Side-chain swaps in a minibinder against ribosome-binding factor A

The target is ribosome-binding factor A from Mycoplasma: MKAKQEKLSKEIYIVMKRIWLTELDEKLYTFIGINHVKLAPNLSTIVIYVDLELLKDKHSSKEILDKLRKLTPFLKHRLIEKLSLPTYFKLVFEEDHFIKQARKVETLINQEFN

The starting binder: SQRERVIQRFGPWILFLIRRLGADLNLADILKIVRDAMADDDFELGDFSEEDLEEIAEEIAELVEEALQ

Folding the sequences together gives this model.
């Protein structure tokens, strides 16, 4: 399951990056990172974890996530088409807080070893 | 029928979980997925008794097993 989930995550990443670059009018989407994709514990929701750090100077995380939620029906349809997915599932975008915490831990480690 | 519609909606998803994501799903797992979806207003799949859900899950499991042959 893990290797196949990683493959699906890479396929979703490629499709989403292409949509960012070619199908949306606002350039802000090109600055949204896609860190990983997971199947939620309910086995019915695909969660895309996004990195919003490049946008934080101009936009709140809530603002960007609200834009993605409005785009979700379009993005889901494109993923189904490009990757031949079944139509039953929910698509959800969440901010990837693990990267923030990893950077915080790295900073604390560096402070201790200086 | 509504039963057939539920099977047609969930069958491909269960098969996808097994084939493309490598899930190891038994009958109880399939039943839980279907039951949870019936409780979720976003899917609007209709009202089924627990006995109906158990029969639906069994039929999905049989169809998925045949497809995996």
């Amino acid at each position: 399951m893990k290797a196949k989930q990683e493959k699906l995550s890479k396929e979703i990443y490629i499709v989403m990056k292409r949509i960012w670059l070619t199908e949306l009018d606002e350039k802000l989407y090109t600055f949204i990172g896609i860190n990983h994709v997971k199947l939620a514990p309910n086995l019915s929701t695909i969660v895309i974890y996004v990195d919003l750090e490049l946008l934080k100077d101009k936009h709140s995380s809530k603002e960007i996530l609200d834009k993605l939620r409005k785009l979700t029906p379009f993005l889901k349809h494109r993923l189904i088409e490009k990757l031949s997915l079944p139509t039953y599932f929910k698509l959800v975008f969440e901010e990837d807080h693990f990267i923030k915490q990893a950077r915080k831990v790295e900073t604390l480690i560096n402070q201790e070893f200086n | 029928s509504q039963r057939e519609r539920v099977i047609q909606r969930f069958g491909p998803w269960i098969l996808f979980l097994i084939r493309r994501l490598g899930a190891d799903l038994n009958l109880a797992d399939i039943l839980k997925i279907v039951r949870d979806a019936m409780a979720d207003d976003d899917f609007e799949l209709g009202d089924f008794s627990e006995e109906d859900l158990e029969e639906i899950a069994e039929e999905i499991a049989e169809l998925v097993e045949e497809a995996l042959q």

Every structure and every effect on binding here is a computed prediction, not a measurement.

1. Q: Pro12, in the binder's first helix, rests against the target's Pro86. How would you characterise the outcome of P12D? A: Predicted binding is impaired, and the starting sequence remains the working design. Asp12 only grazes Pro86, probably because a charged carboxylate is a poor partner for a nonpolar ring.

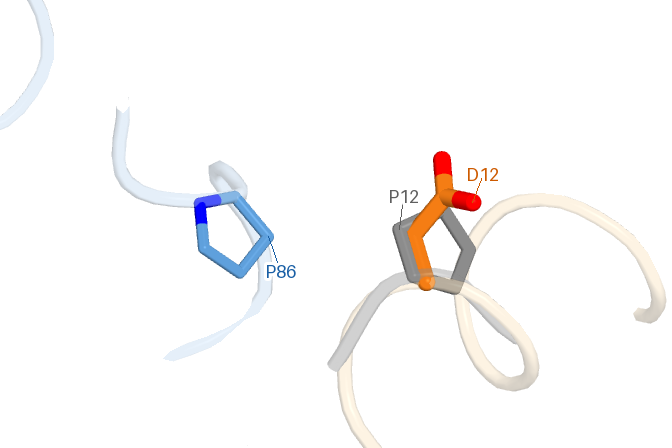
P12D beside the target's Pro86, with the old side chain in gray, the new one in orange and the target residue in blue. Dashes in these pictures mark polar contacts in a single prediction; the description keeps to bonds found in a majority of the models.

2. Q: P12Y puts an aromatic ring where the same binder proline meets the target's Pro86. Would you expect it to loosen the binder's hold? A: Yes, the predicted hold loosens greatly, and the swap is dropped. No reliable bound arrangement emerges, so there are no new contacts to read. Tyrosine may be too large for a spot that accommodates compact proline.

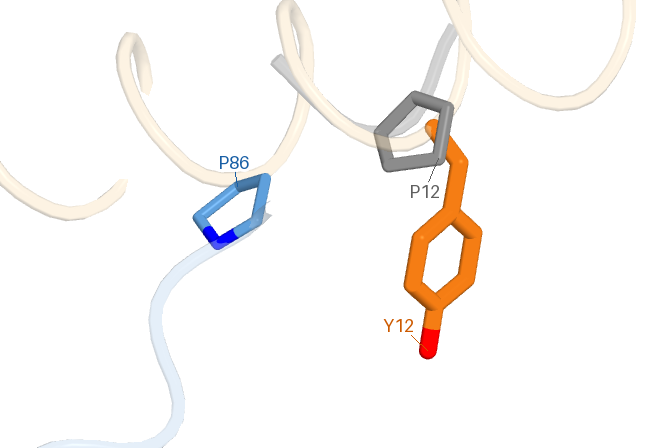
P12Y overlaid on the earlier design's pose, next to the target's Pro86.

3. Q: Ile33, in the binder's second helix, lies against the target's Leu43. After I33K, how well does this design bind? A: Far less well, by prediction, so Ile33 stays. The binder can no longer be placed on the target with confidence. Lysine likely spoils a hydrophobic pairing by bringing in a charge that leucine cannot satisfy.

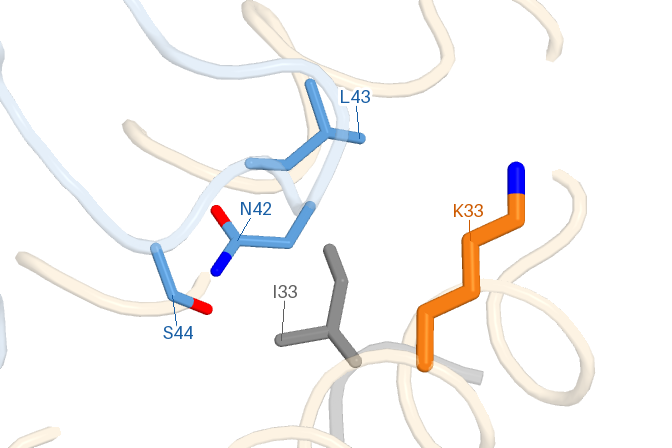
I33K superimposed on the earlier pose, with the target's Asn42, Leu43 and Ser44.

4. Q: Ala37, one turn along that helix, touches the target's Tyr88. Does A37I improve complementarity at the interface? A: No, computed binding worsens sharply, and alanine is retained. The modelled complex is too uncertain to interpret, but a reasonable guess is that branched isoleucine needs more room than Tyr88 leaves.

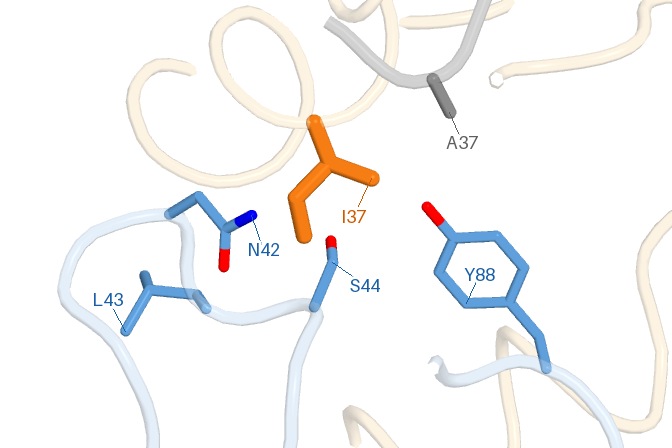
A37I set onto the earlier pose, with the target's Asn42, Leu43, Ser44 and Tyr88.

5. Q: Phe16, in the binder's first helix, covers the target's Leu85 and Pro86. Is binding gained or reduced with F16V? A: It is predicted to be greatly reduced, and the working design is unchanged. No dependable binding position is found. Valine is hydrophobic too, but probably too short to span the surface that the phenyl ring covers.

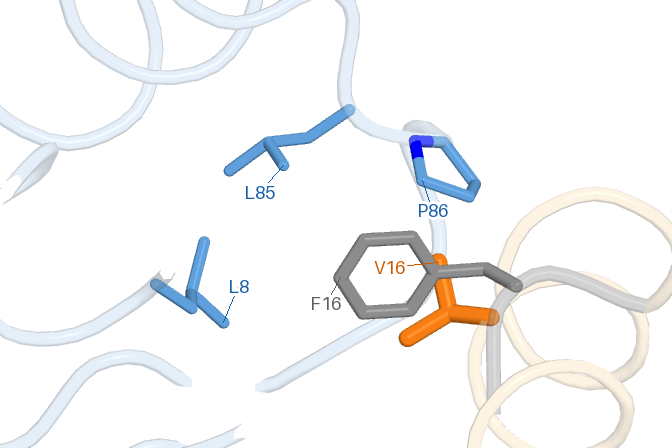
F16V overlaid on the earlier pose, near the target's Leu8, Leu85 and Pro86.

6. Q: Ala23, in a binder loop, just brushes the target's Met1. How would you characterise the effect of A23V? A: Predicted binding improves, and A23V enters the working design. Val23 sits against the target's Leu43, suggesting that its extra methyl groups bring the loop within reach of a hydrophobic surface.

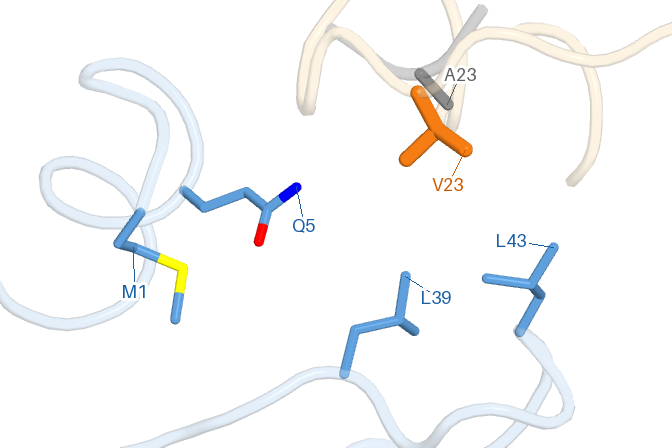
A23V with the target's Met1, Gln5, Leu39 and Leu43.

7. Q: Trp13, in the binder's first helix, hydrogen-bonds to the backbone of the target's Leu43 and nestles among Ser44, Ile46, Pro86, Tyr88 and Phe89. Would you expect W13P to loosen the hold? A: Yes, the modelled hold is much weaker, so Trp13 stays. The design has no convincing placement on the target. Proline offers neither the broad indole ring nor its hydrogen-bond donor, and it may also distort the helix.

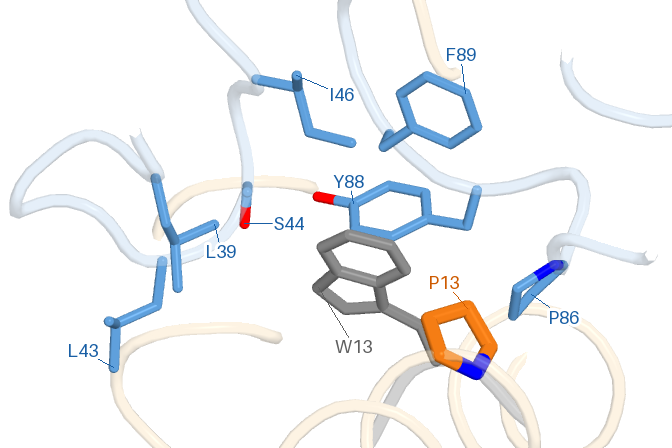
W13P superimposed on the earlier pose, among the target's Leu39, Leu43, Ser44, Ile46, Pro86, Tyr88 and Phe89.

8. Q: A37F replaces the binder's methyl group against the target's Tyr88 with an aromatic side chain. How well does the design bind afterwards? A: Probably far less well, according to the prediction, and the swap is set aside. The bound geometry is uncertain. Aromatic rings can stack, but only given space, which this position seems to lack.

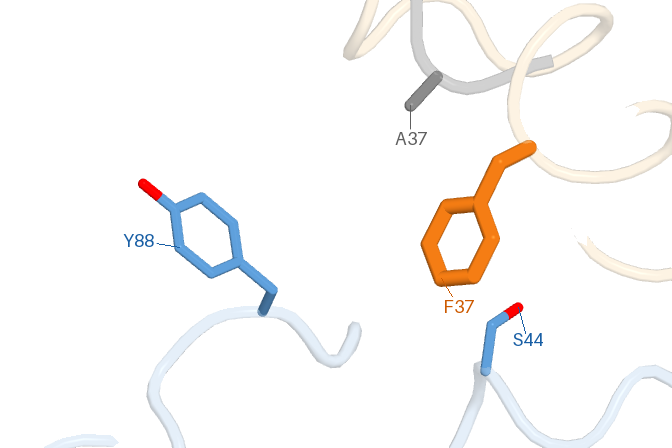
A37F with the target's Ser44 and Tyr88.

9. Q: Phe10, in the binder's first helix, also leans on the target's Tyr88. Does F10E make the surfaces more complementary? A: No, predicted binding is much worse, and glutamate is not adopted. No trustworthy complex is obtained. The likely cost is trading an aromatic contact for a charge that prefers to stay in water.

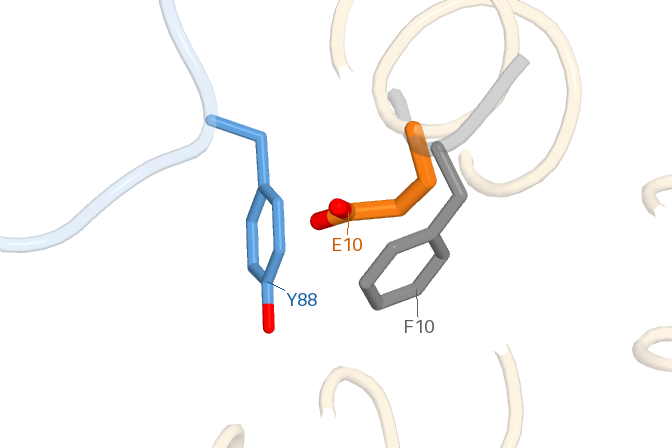
F10E set onto the earlier pose, beside the target's Tyr88.

10. Q: A37T adds a hydroxyl and a methyl group where the binder's Ala37 meets the target's Tyr88. Is binding gained or reduced? A: Computed binding is greatly reduced, so the working design keeps alanine. Thr37 both touches Tyr88 and hydrogen-bonds to it. Meanwhile, the binder's Asp42 loses its salt bridge to the target's Lys90, and the binder's Phe43 leaves Tyr88 and Lys90. The new hydrogen bond apparently cannot repay the cost of extra bulk.

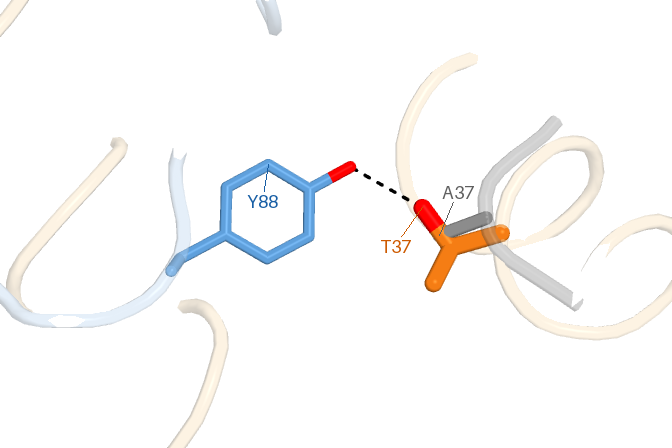
A37T beside the target's Tyr88.

11. Q: In the working design, the binder's Pro12 makes only glancing contact with the target's Pro86. What is the outcome of P12W? A: Predicted binding is severely impaired, and Pro12 stays. Where the binder would sit is unclear. With aspartate, tyrosine and tryptophan all faring worse, proline's compact shape or its constraint on the backbone may matter more than the contact itself.

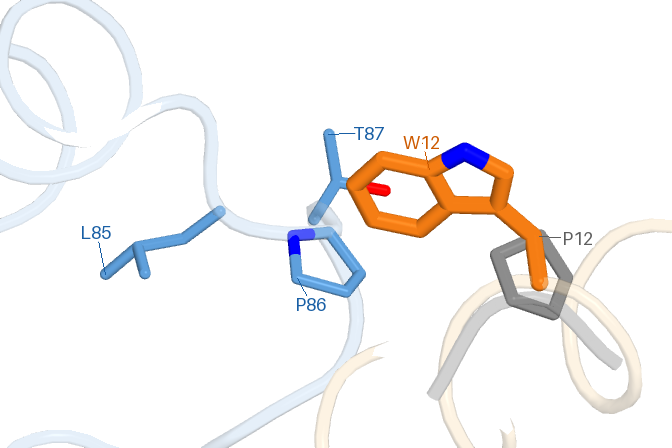
P12W overlaid on the earlier pose, with the target's Leu85, Pro86 and Thr87.

12. Q: F10Y adds a hydroxyl to the binder's Phe10, whose ring lies against the target's Tyr88. Would you expect the hold to loosen? A: No, it is predicted to tighten, and F10Y joins A23V in the working design. Tyr10 preserves the aromatic contact with Tyr88, while the binder's Asp42 loses its salt bridge to the target's Lys90, and the binder's Phe43 parts from Tyr88 and Lys90. These contacts do not explain the gain. They do suggest that the same losses are not enough to account for the result of A37T.

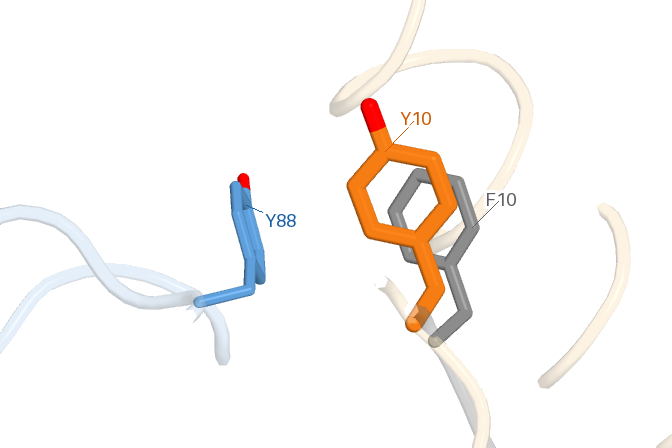
F10Y next to the target's Tyr88.

13. Q: Leu17, in the binder's first helix, contacts the target's Leu39. After L17I, how well does the design bind? A: It is expected to bind far less well, so leucine stays. Ile17 still reaches Leu39, but the binder's Arg20 loses its hydrogen bond to the backbone of the target's Leu83, and the binder's Leu21 leaves the target's Gln5. Branching closer to the backbone may shift how this part of the helix sits.

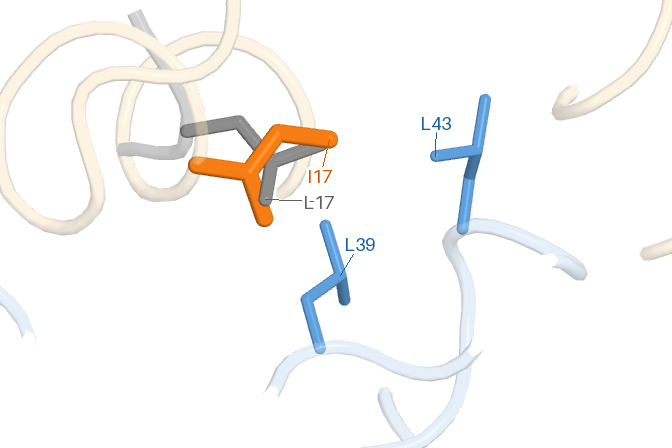
L17I with the target's Leu39 and Leu43.

14. Q: Leu25, in a binder loop, scarcely reaches the target's Leu43. Does L25W improve the fit? A: No, modelled binding worsens greatly, and the swap is discarded. Trp25 finds no consistent partner on the target. The binder's Trp13 also loses touch with the target's Ser44 and Ile46, as does the binder's Leu17 with the target's Leu39. The large ring seems to unsettle existing packing while adding none.

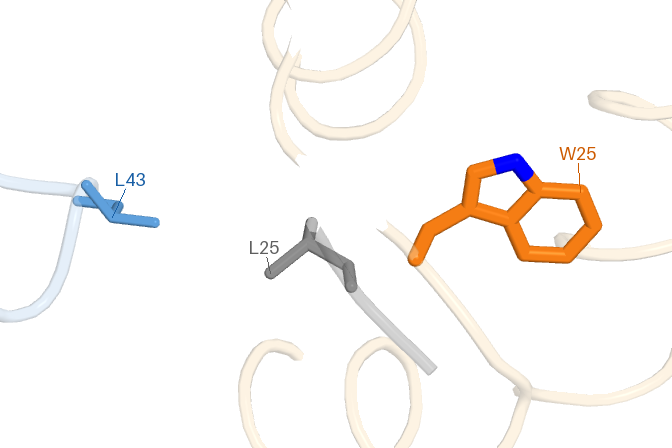
L25W with the target's Leu43.

15. Q: A37G removes the methyl group that the binder's Ala37 presents to the target's Tyr88. Is binding gained or reduced? A: A gain is predicted, and A37G is carried into the working design. Gly37 only skims Tyr88, but the binder's Arg9 gains a hydrogen bond to the target's Thr87, and the binder's Pro12 settles against the target's Pro86. Glycine usually costs a helix some stability, yet here the freed space may let the binder seat better, consistent with the poor showing of isoleucine, phenylalanine and threonine.

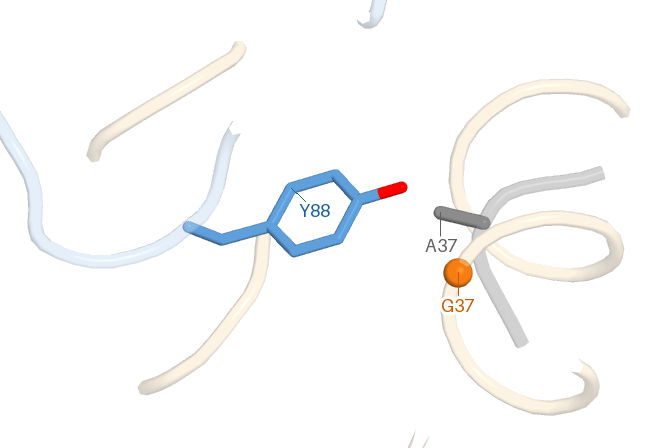
A37G beside the target's Tyr88.

16. Q: The binder's loop residue Val23 now makes only faint contact with the target's Met1 and Leu39. How would you characterise V23F? A: Predicted binding is about the same, so Val23 is kept. Phe23 lies against the target's Gln5, Leu39 and Leu43. However, the binder's Leu17 loses its contact with Leu39, and the binder's Arg9 comes near another positive charge, the target's Lys76. The gains and costs may roughly cancel.

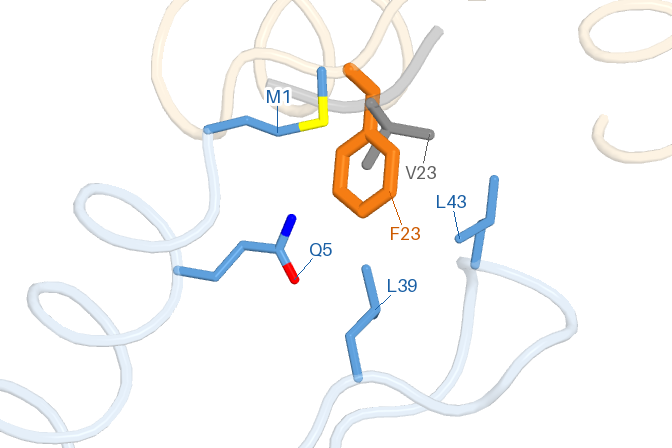
V23F with the target's Met1, Gln5, Leu39 and Leu43.

The best design of the series carries F10Y, A23V and A37G, and is predicted to bind far better than the start: SQRERVIQRYGPWILFLIRRLGVDLNLADILKIVRDGMADDDFELGDFSEEDLEEIAEEIAELVEEALQ

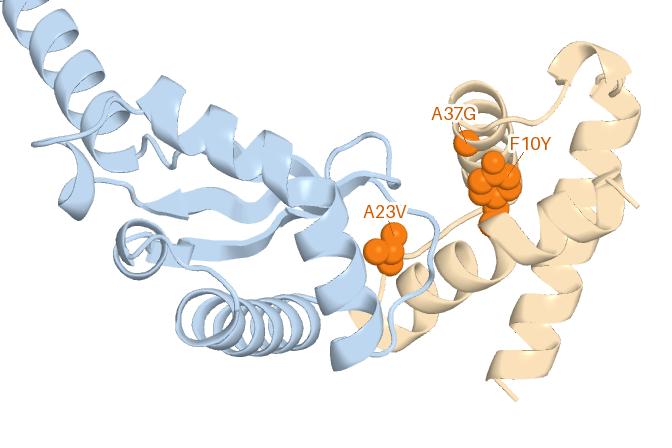
The final complex, with the target in pale blue, the binder in pale orange and the side chains that differ from the start as orange spheres.

What does this target want from a binder? The predictions favor a largely hydrophobic helix face built around Trp13, which contacts the target's Leu39, Leu43, Ser44, Ile46, Pro86, Tyr88 and Phe89 and hydrogen-bonds to the Leu43 backbone. Around it, they favor an aromatic ring at binder position 10, preferably tyrosine, compact proline at 12, the reach of phenylalanine at 16, and leucine over isoleucine at 17. Beyond that helix, they prefer valine or phenylalanine to alanine at 23, nonpolar isoleucine at 33, and glycine at 37 beside the target's Tyr88.

Polar contacts complete the modelled interface, though no swap tests them directly. The binder's Arg20 and Asp40 form salt bridges with the target's Glu11 and Lys90, respectively, and the binder's Arg9 hydrogen-bonds to the target's Thr87.

The predictions disfavor the charges tried at binder positions 10, 12 and 33, large rings at 12 and 25, loss of the rings at 13 and 16, and added bulk at 37, even when it brings a hydrogen bond.